# An antibody against a helix of cytidine deaminase

A glutamine on a helix near the N-terminus of human cytidine deaminase sat at the meeting point of an antibody's heavy chain (HC) and light chain (LC), touched by both. Mutants of this antibody Fv were each compared with the best design so far, the incumbent. Every structure here was predicted, and every statement about binding was drawn from those predictions, with nothing measured.

Target sequence: MAQKRPACTLKPECVQQLLVCSQEAKKSAYCPYSHFPVGAALLTQEGRIFKGCNIENACYPLGICAERTAIQKAVSEGYKDFRAIAIASDMQDDFISPCGACRQVMREFGTNWPVYMTKPDGTYIVMTVQELLPSSFGPEDLQKTQ

Starting antibody: VH: QVQLQESGPGLVKPSETLSLTCTVSGFSEDSALYHWVRQAPGKGLEWLGVISVEGFTLYNTPFTSRLTISVDTSKNQFSLKLSSVTAADTAVYYCARNSLAGDEHWGQGTLVTVSS VL: EIVLTQSPDFQSVTPKEKVTITCRASQSIGRALHWYQQKPDQSPKLLIKHATERVSGIPSRFSGSGSGTDFTLTINSLEAEDAATYYCQQAFSLPDTFGQGTKLEIK

Backbone model:
């Protein structure tokens, strides 16, 4: 898909750092039920990187994805302008995709920022939030109805 | 100003382990990745692997079975171990650092000869 | 793995001439390409980053162009001190890879 497209404009050293940080975050995953660790590294416009991992729960619907963990950490510290996110898993043959709930959460903070979906071998594909969730409902739609 | 310097034995016997250390000096607050690159005499540059300060590593595919890169943050050092060496591993070995800001620094290189 | 192929492998050049070195990537890497100069018995020196961005302190006679798969390093008026081997490097994905090198000599 778009791994070879630099259209989302991160400099290479930022991409490499984000890729590495997402793999570091994956090592903290709490996933005793799925055995599928996922890590995320969120870069803010201010240059901060927030790492998150999936955190499962015996009550499955209460589990939290790595992407949402990273976003919740950033917002709790007052950062809401996001530059990019990288997502890492152990899948060797496919690029990890965010689930639909995570796509909606990412959409809350803008449509034009890139999502790097990675493999353990250091390769990735990139799509914007808009591309991952086209025609999505967001904050602008609530402003229209007011 | 960040500076890097490689150190270690310049001669290693075949089948033994090549071991090098890169010492990082100078103050830097930036996030960075640390690389090992080598160059056989008369040949081009060959990327070996990378390490983060938290110890995450990724190795170039031909070296995954023989290469170990590690970091000791208390000493501002990262190290390379290459096992089961042959004459083909004779090279100048460089360490390099690239930061999130795009700054890049190389060590001066150290020649390691693999010889009986 | 992203393979970088440089051309030419070797070039003998008269001072003051314009020199062009090319680097072709096996897949699109956007602008994630760097150019290095290496003189004998020295470590590589970064000249151009991000395909076109000259590093601070590098003479203006050096320039880079290109994006995607085709990249060019140009030396507009070669000086004797520019005799060296030049490498391209991709930083698009890990592992990083280097071109095979282009050796420039002065006639």

Numbering runs sequentially along each chain, not by an antibody scheme. The glutamine, target Gln16, lay against HC Leu33 and formed hydrogen bonds with LC Asp96 and the backbone of LC Ala91. HC loops followed the helix out to target Glu24, while LC loops covered its beginning and a neighboring strand around target Tyr124.

## The middle of the helix

The first mutant carried HC p.Ser31Tyr, in CDR-H1, where the serine only grazed target Gln17. Predicted binding was improved, and this became the incumbent. The tyrosine rested against target Gln17 and Ile49 and hydrogen-bonded to the Ile49 backbone. Its length probably let it bridge from the helix to a strand that serine could not reach.

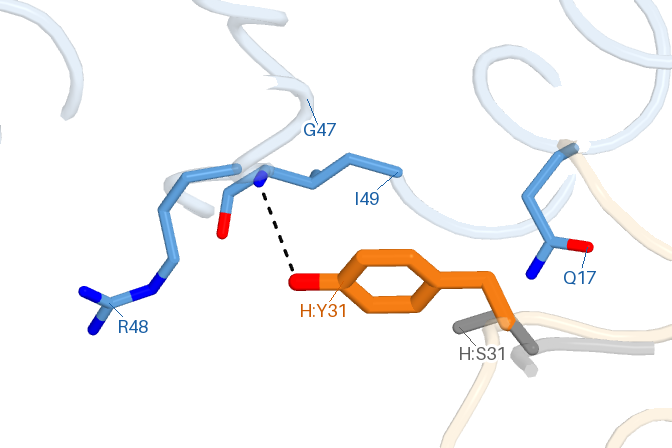
HC p.Ser31Tyr near target Gln17 and Ile49, with the old side chain in gray, the new one in orange and target residues in blue. Each close-up shows one of several predicted models, with close polar atoms joined by dashes; some don't hold up in repeat predictions, and the text doesn't count them.

Next, HC p.Gly102Arg was paired with LC p.Asp96Thr. The CDR-H3 glycine had brushed target Glu13, and the CDR-L3 aspartate had bonded to target Gln16. Predicted affinity decreased sharply. Neither new residue kept a steady contact, and HC Tyr31 shifted from target Ile49 toward Cys21 and Glu24. Losing the Gln16 bond and crowding a glycine site are both plausible causes, which this pair could not separate.

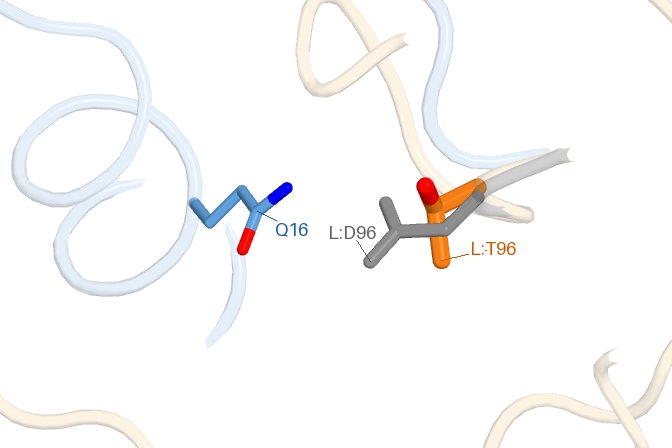
LC p.Asp96Thr beside target Gln16.

## The aromatic flanks

HC p.Phe56Tyr and LC p.Phe92Tyr each added a hydroxyl to a ring. HC Phe56, in CDR-H2, had covered target Val20, Gln23 and Glu24, while LC Phe92 had leaned on target Tyr124 and bonded to it through its own backbone. The pair was predicted to boost binding slightly and was carried forward. Both tyrosines kept the same partners, so the contacts did not explain the gain.

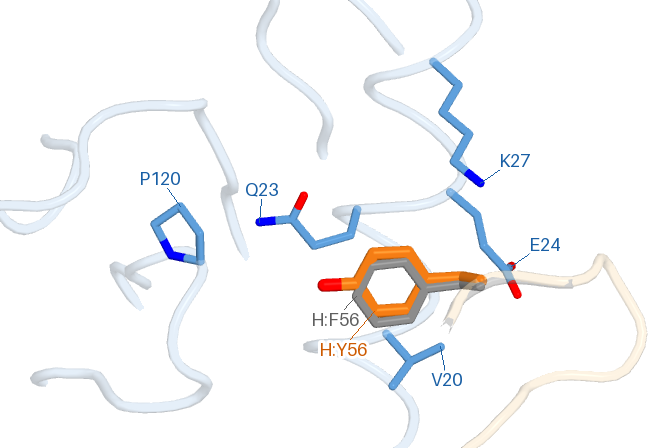
HC p.Phe56Tyr with target Val20, Gln23 and Glu24.

HC p.Leu33Val shortened a side chain lying over target Gln16, Gln17 and Val20. With it came LC p.His50Trp, replacing a CDR-L2 histidine that touched target Lys11 and Pro12 and hydrogen-bonded to Glu13. This mutant was expected to be a much weaker binder. The antibody sat differently, with the valine on target Glu13 and Gln17 and the tryptophan on Thr9, Leu10 and Lys11. The bulkier ring, the shorter aliphatic chain or both may have spoiled the original fit.

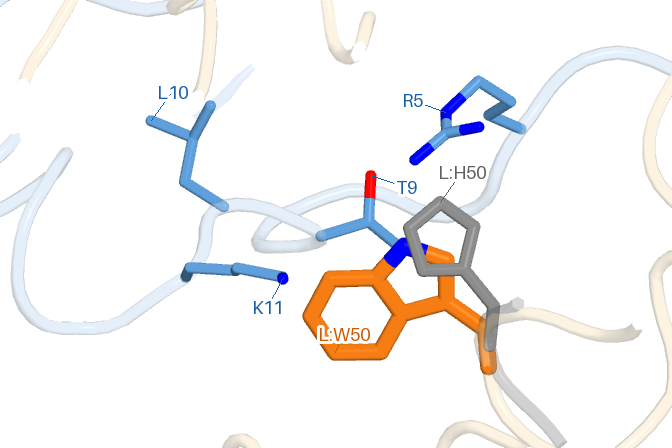
LC p.His50Trp near target Thr9, Leu10 and Lys11, with the incumbent superimposed on the mutant's pose.

Another mutant combined HC p.Gly102His, at the glycine skimming target Glu13, with LC p.Tyr92Leu, at the ring against target Tyr124. Predicted binding was greatly reduced. The histidine gained a hydrogen bond to Glu13 and the leucine held on to Tyr124, but HC Tyr31 again left target Ile49. Both mutants that replaced HC Gly102 shared that loss, suggesting that a large side chain there disturbs CDR-H1, although neither tested it alone.

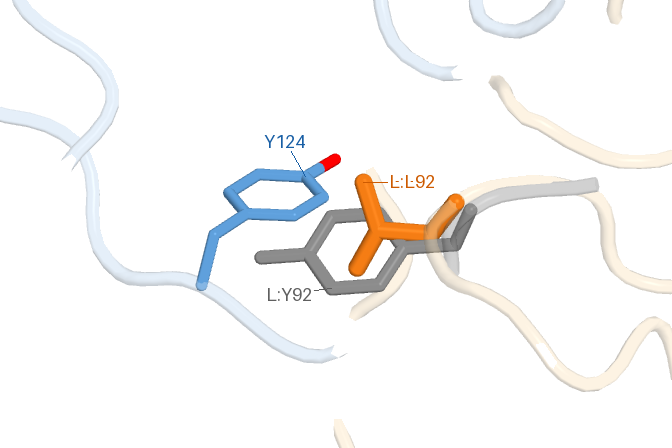
LC p.Tyr92Leu beside target Tyr124.

HC p.Tyr56Phe took the hydroxyl off the ring over target Val20, Gln23 and Glu24, while LC p.Ser93Asn enlarged a residue touching target Thr123. Together they were predicted to diminish binding. Both positions kept their partners, and the phenylalanine also reached target Lys27. However, LC Tyr92 lost its backbone bond to target Tyr124, and LC Leu94 no longer pressed against target Gly122. Either the missing hydroxyl or a shift in CDR-L3 could have been responsible.

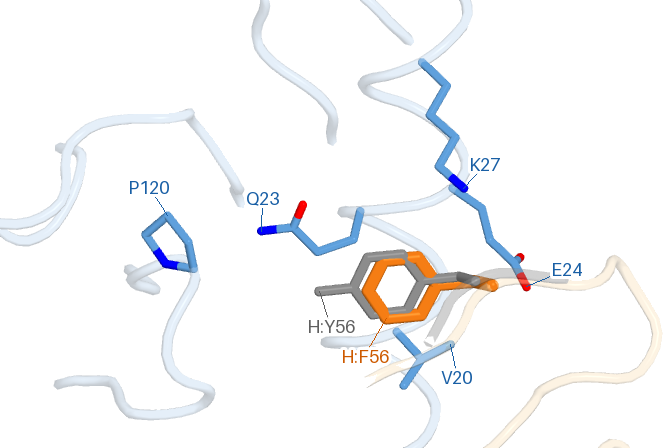
HC p.Tyr56Phe with target Val20, Gln23, Glu24 and Lys27.

LC p.Tyr92Leu was then tried alone, removing the ring that lay on target Tyr124. Predicted affinity decreased, so the tyrosine stayed. Leucine preserved the local contacts, but LC Leu94 lost its packing and backbone pairing with target Gly122. An aromatic ring probably seats this loop better against the strand. The drop was smaller than when HC p.Gly102His came along, implying that the histidine had carried its own cost.

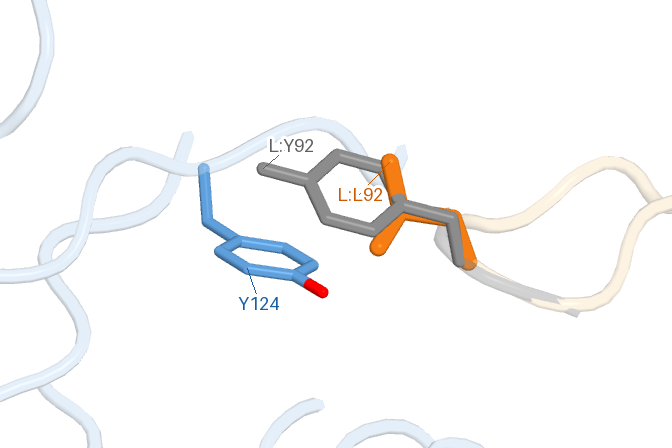
LC p.Tyr92Leu and the neighboring target Tyr124.

## The Cys14 patch and the Asp121 loop

HC p.Leu100Met changed the CDR-H3 residue resting on target Cys14 and Gln17, and was accompanied by LC p.Ser93Asn, next to target Thr123. Predicted binding was slightly improved, and both mutations entered the incumbent. Methionine kept the leucine's partners and extended to target Ile49, as might suit a longer, flexible, nonpolar chain. The asparagine stayed on Thr123, though CDR-L3 lost its backbone bonds to target Tyr124 and Gly122. The added packing may have outweighed those losses, but methionine was never tested alone.

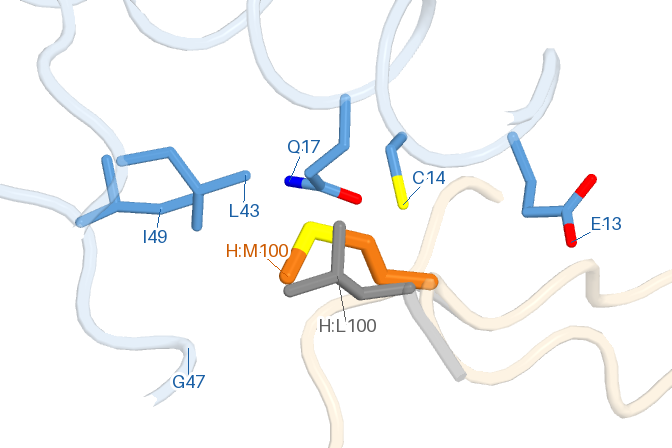
HC p.Leu100Met among target Cys14, Gln17 and Ile49.

In CDR-H2, HC p.Leu58His replaced a leucine in glancing contact with target Pro120, Asp121 and Gly122. Predicted binding was essentially unchanged, and the incumbent stood. The histidine settled against Asp121, while LC Leu94 regained its Gly122 bond but left target Gln16. These changes may have roughly cancelled.

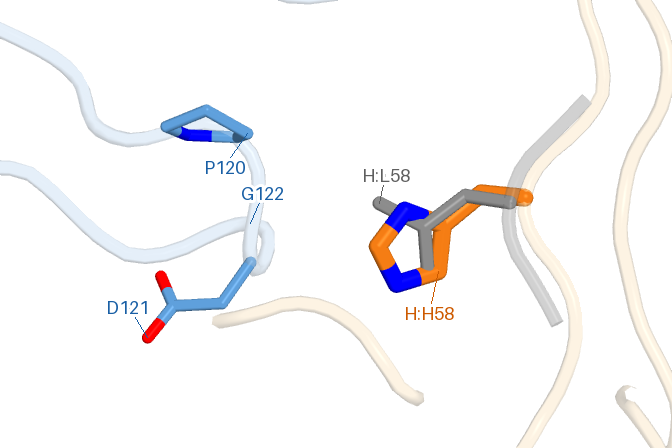
HC p.Leu58His beside target Pro120, Asp121 and Gly122.

HC p.Met100His and LC p.Leu94Ser made two nonpolar positions polar. The methionine had spanned target Cys14, Gln17 and Ile49, and the leucine had touched target Gln16. The result was expected to be a far weaker binder. No reliable placement of the antibody emerged, so new contacts could not be assigned. One or both sites probably needed hydrophobic bulk.

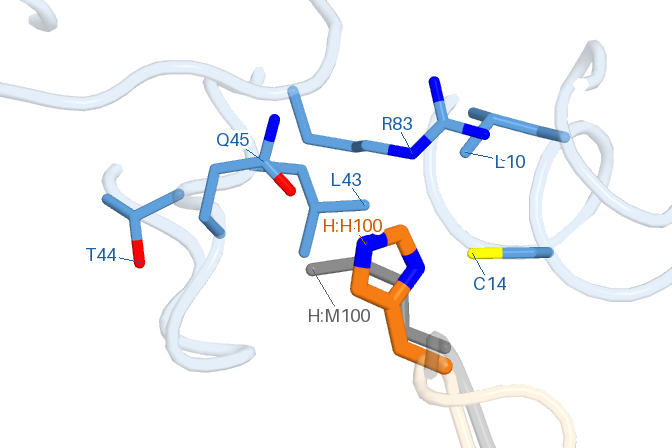
HC p.Met100His near target Leu10, Cys14 and Leu43, with the incumbent superimposed on the mutant's pose.

## Around CDR-L3

HC p.Ser99Asn, at a serine just reaching target Glu13, came with LC p.Ala91Leu, at the alanine whose backbone bonded to target Gln16. Predicted affinity increased, and both were kept. The leucine preserved that bond and added packing on target Pro12, whereas the asparagine remained peripheral. LC His34 also gained a hydrogen bond to Glu13, and LC Leu94 recovered its backbone pairing with target Gly122. Covering the nonpolar proline ring is a plausible explanation, though neither mutation was isolated.

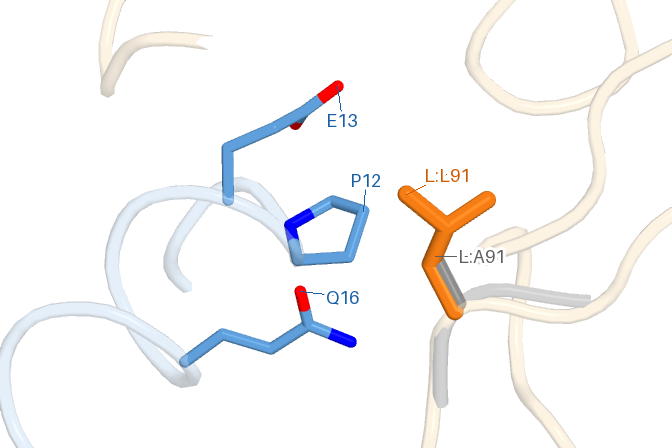
LC p.Ala91Leu with target Pro12, Glu13 and Gln16.

HC p.Leu58His returned on this new background, where the leucine still skirted target Pro120, Asp121 and Gly122. Predicted binding stayed about level, and the mutation was not retained. This time histidine both touched Asp121 and hydrogen-bonded to its backbone. That gain was perhaps offset as HC Tyr56 lost target Glu24 and LC Leu94 traded packing on target Gln16 for Gly122.

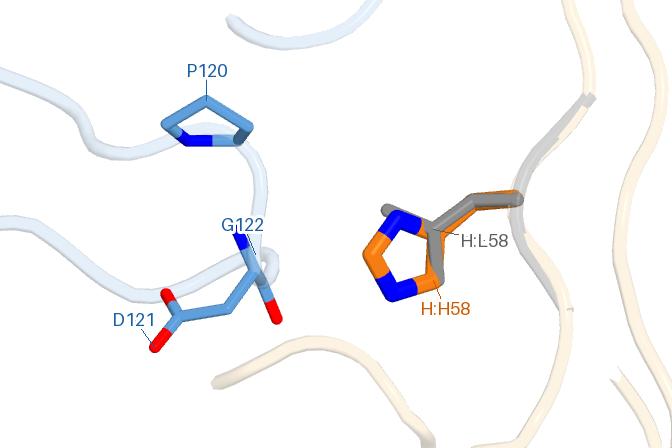
HC p.Leu58His facing target Asp121, between Pro120 and Gly122.

LC p.Tyr92Val and LC p.Asn93Thr put short, branched side chains at the positions lying on target Tyr124 and Thr123, respectively. They were predicted to diminish binding slightly. Threonine kept Thr123, but valine scarcely reached Tyr124 and lost the backbone bond to it, and LC Leu94 lost its bond to target Gly122. As with leucine, this fitted a preference for an aromatic ring at LC position 92, though the penalty here was small.

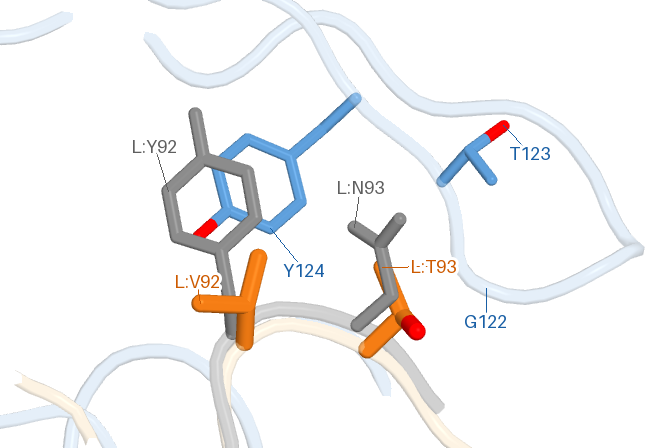
LC p.Tyr92Val and LC p.Asn93Thr along target Gly122, Thr123 and Tyr124.

## The rim at Asp121 and Lys11

A triple mutant joined HC p.Leu58His, HC p.Ala101Glu and LC p.Pro95Gln. The old residues made only faint contacts: the leucine with target Pro120 through Gly122, the alanine with target Lys11, and the proline with target Asp121. It was expected to be a slightly stronger binder and became the incumbent. Histidine again bonded to the Asp121 backbone, glutamate stayed marginal to Lys11, and glutamine had no lasting contact. Nearby, LC Leu94 gained target Leu19 and Val20, and LC Asn93 gave up target Thr123 while its backbone bonded to Gln16. Removing the proline may have let CDR-L3 settle against the helix, but the credit belongs to the combination.

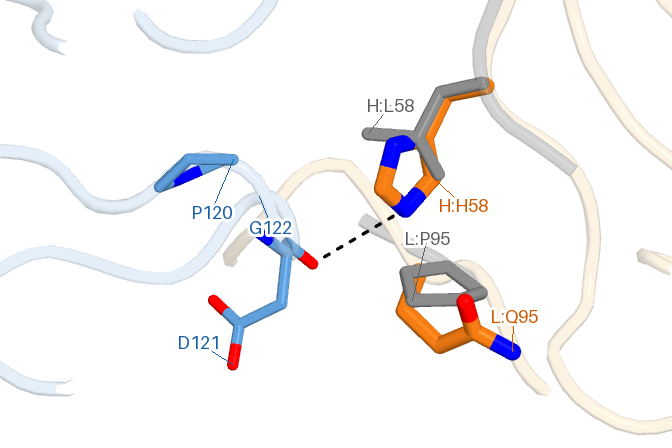
HC p.Leu58His and LC p.Pro95Gln near target Pro120, Asp121 and Gly122.

The reversion HC p.His58Leu removed the histidine that touched and bonded to target Asp121. Predicted binding was effectively unchanged, so the incumbent kept its histidine. Leucine still lay against Asp121 without the hydrogen bond, suggesting that this bond was worth little and that the preceding gain came from one or both of the other mutations.

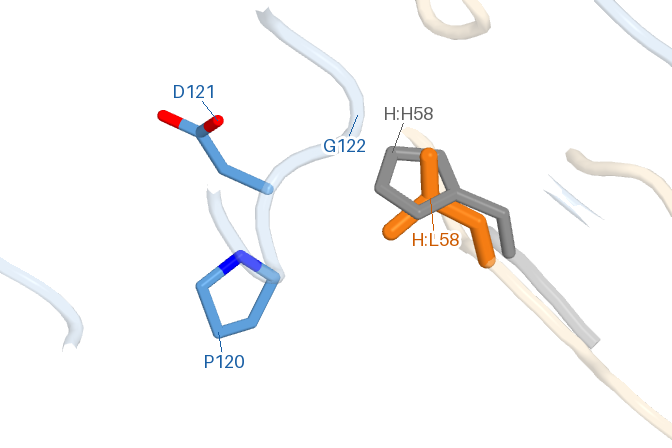
HC p.His58Leu beside target Pro120, Asp121 and Gly122.

## The whole interface

The best design overall was the incumbent established by the triple mutant, and its predicted binding was greatly improved over the start. Its HC carried p.Ser31Tyr, p.Phe56Tyr, p.Leu58His, p.Ser99Asn, p.Leu100Met and p.Ala101Glu, and its LC carried p.Ala91Leu, p.Phe92Tyr, p.Ser93Asn and p.Pro95Gln.

Final antibody: VH: QVQLQESGPGLVKPSETLSLTCTVSGFSEDYALYHWVRQAPGKGLEWLGVISVEGYTHYNTPFTSRLTISVDTSKNQFSLKLSSVTAADTAVYYCARNNMEGDEHWGQGTLVTVSS VL: EIVLTQSPDFQSVTPKEKVTITCRASQSIGRALHWYQQKPDQSPKLLIKHATERVSGIPSRFSGSGSGTDFTLTINSLEAEDAATYYCQQLYNLQDTFGQGTKLEIK

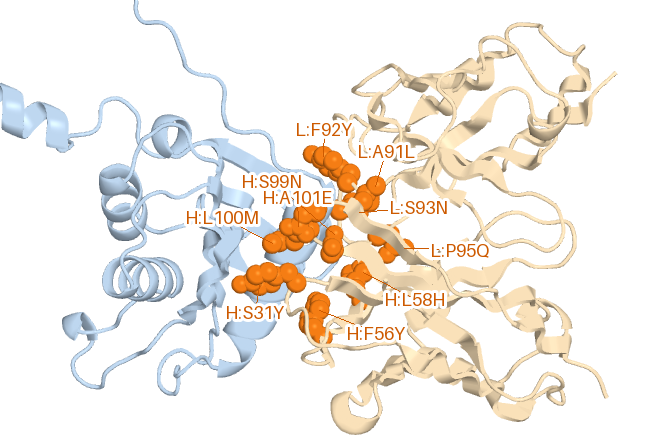
The final complex, with the target in pale blue, the antibody in pale orange and side chains that differ from the start as orange spheres.

The predictions favored a binder that covered the helix and reached the strands beside it. On the HC, that meant tyrosine at 31 and a long nonpolar residue at 100, both reaching target Ile49, with leucine at 33 and tyrosine at 56 over target Val20. On the LC, it meant leucine at 91 on target Pro12, an aromatic ring at 92 on target Tyr124, and leucine at 94 between helix and strand. LC His50 and Asp96 supplied hydrogen bonds to target Glu13 and Gln16, respectively, while HC position 58 accepted leucine or histidine about equally.

The predictions disfavored losing the ring at LC 92. On the evidence of paired mutations only, they also argued against large residues at HC 102, polar residues at HC 100 and LC 94, valine at HC 33, tryptophan at LC 50, and giving up the LC Asp96 bond to the target's central glutamine.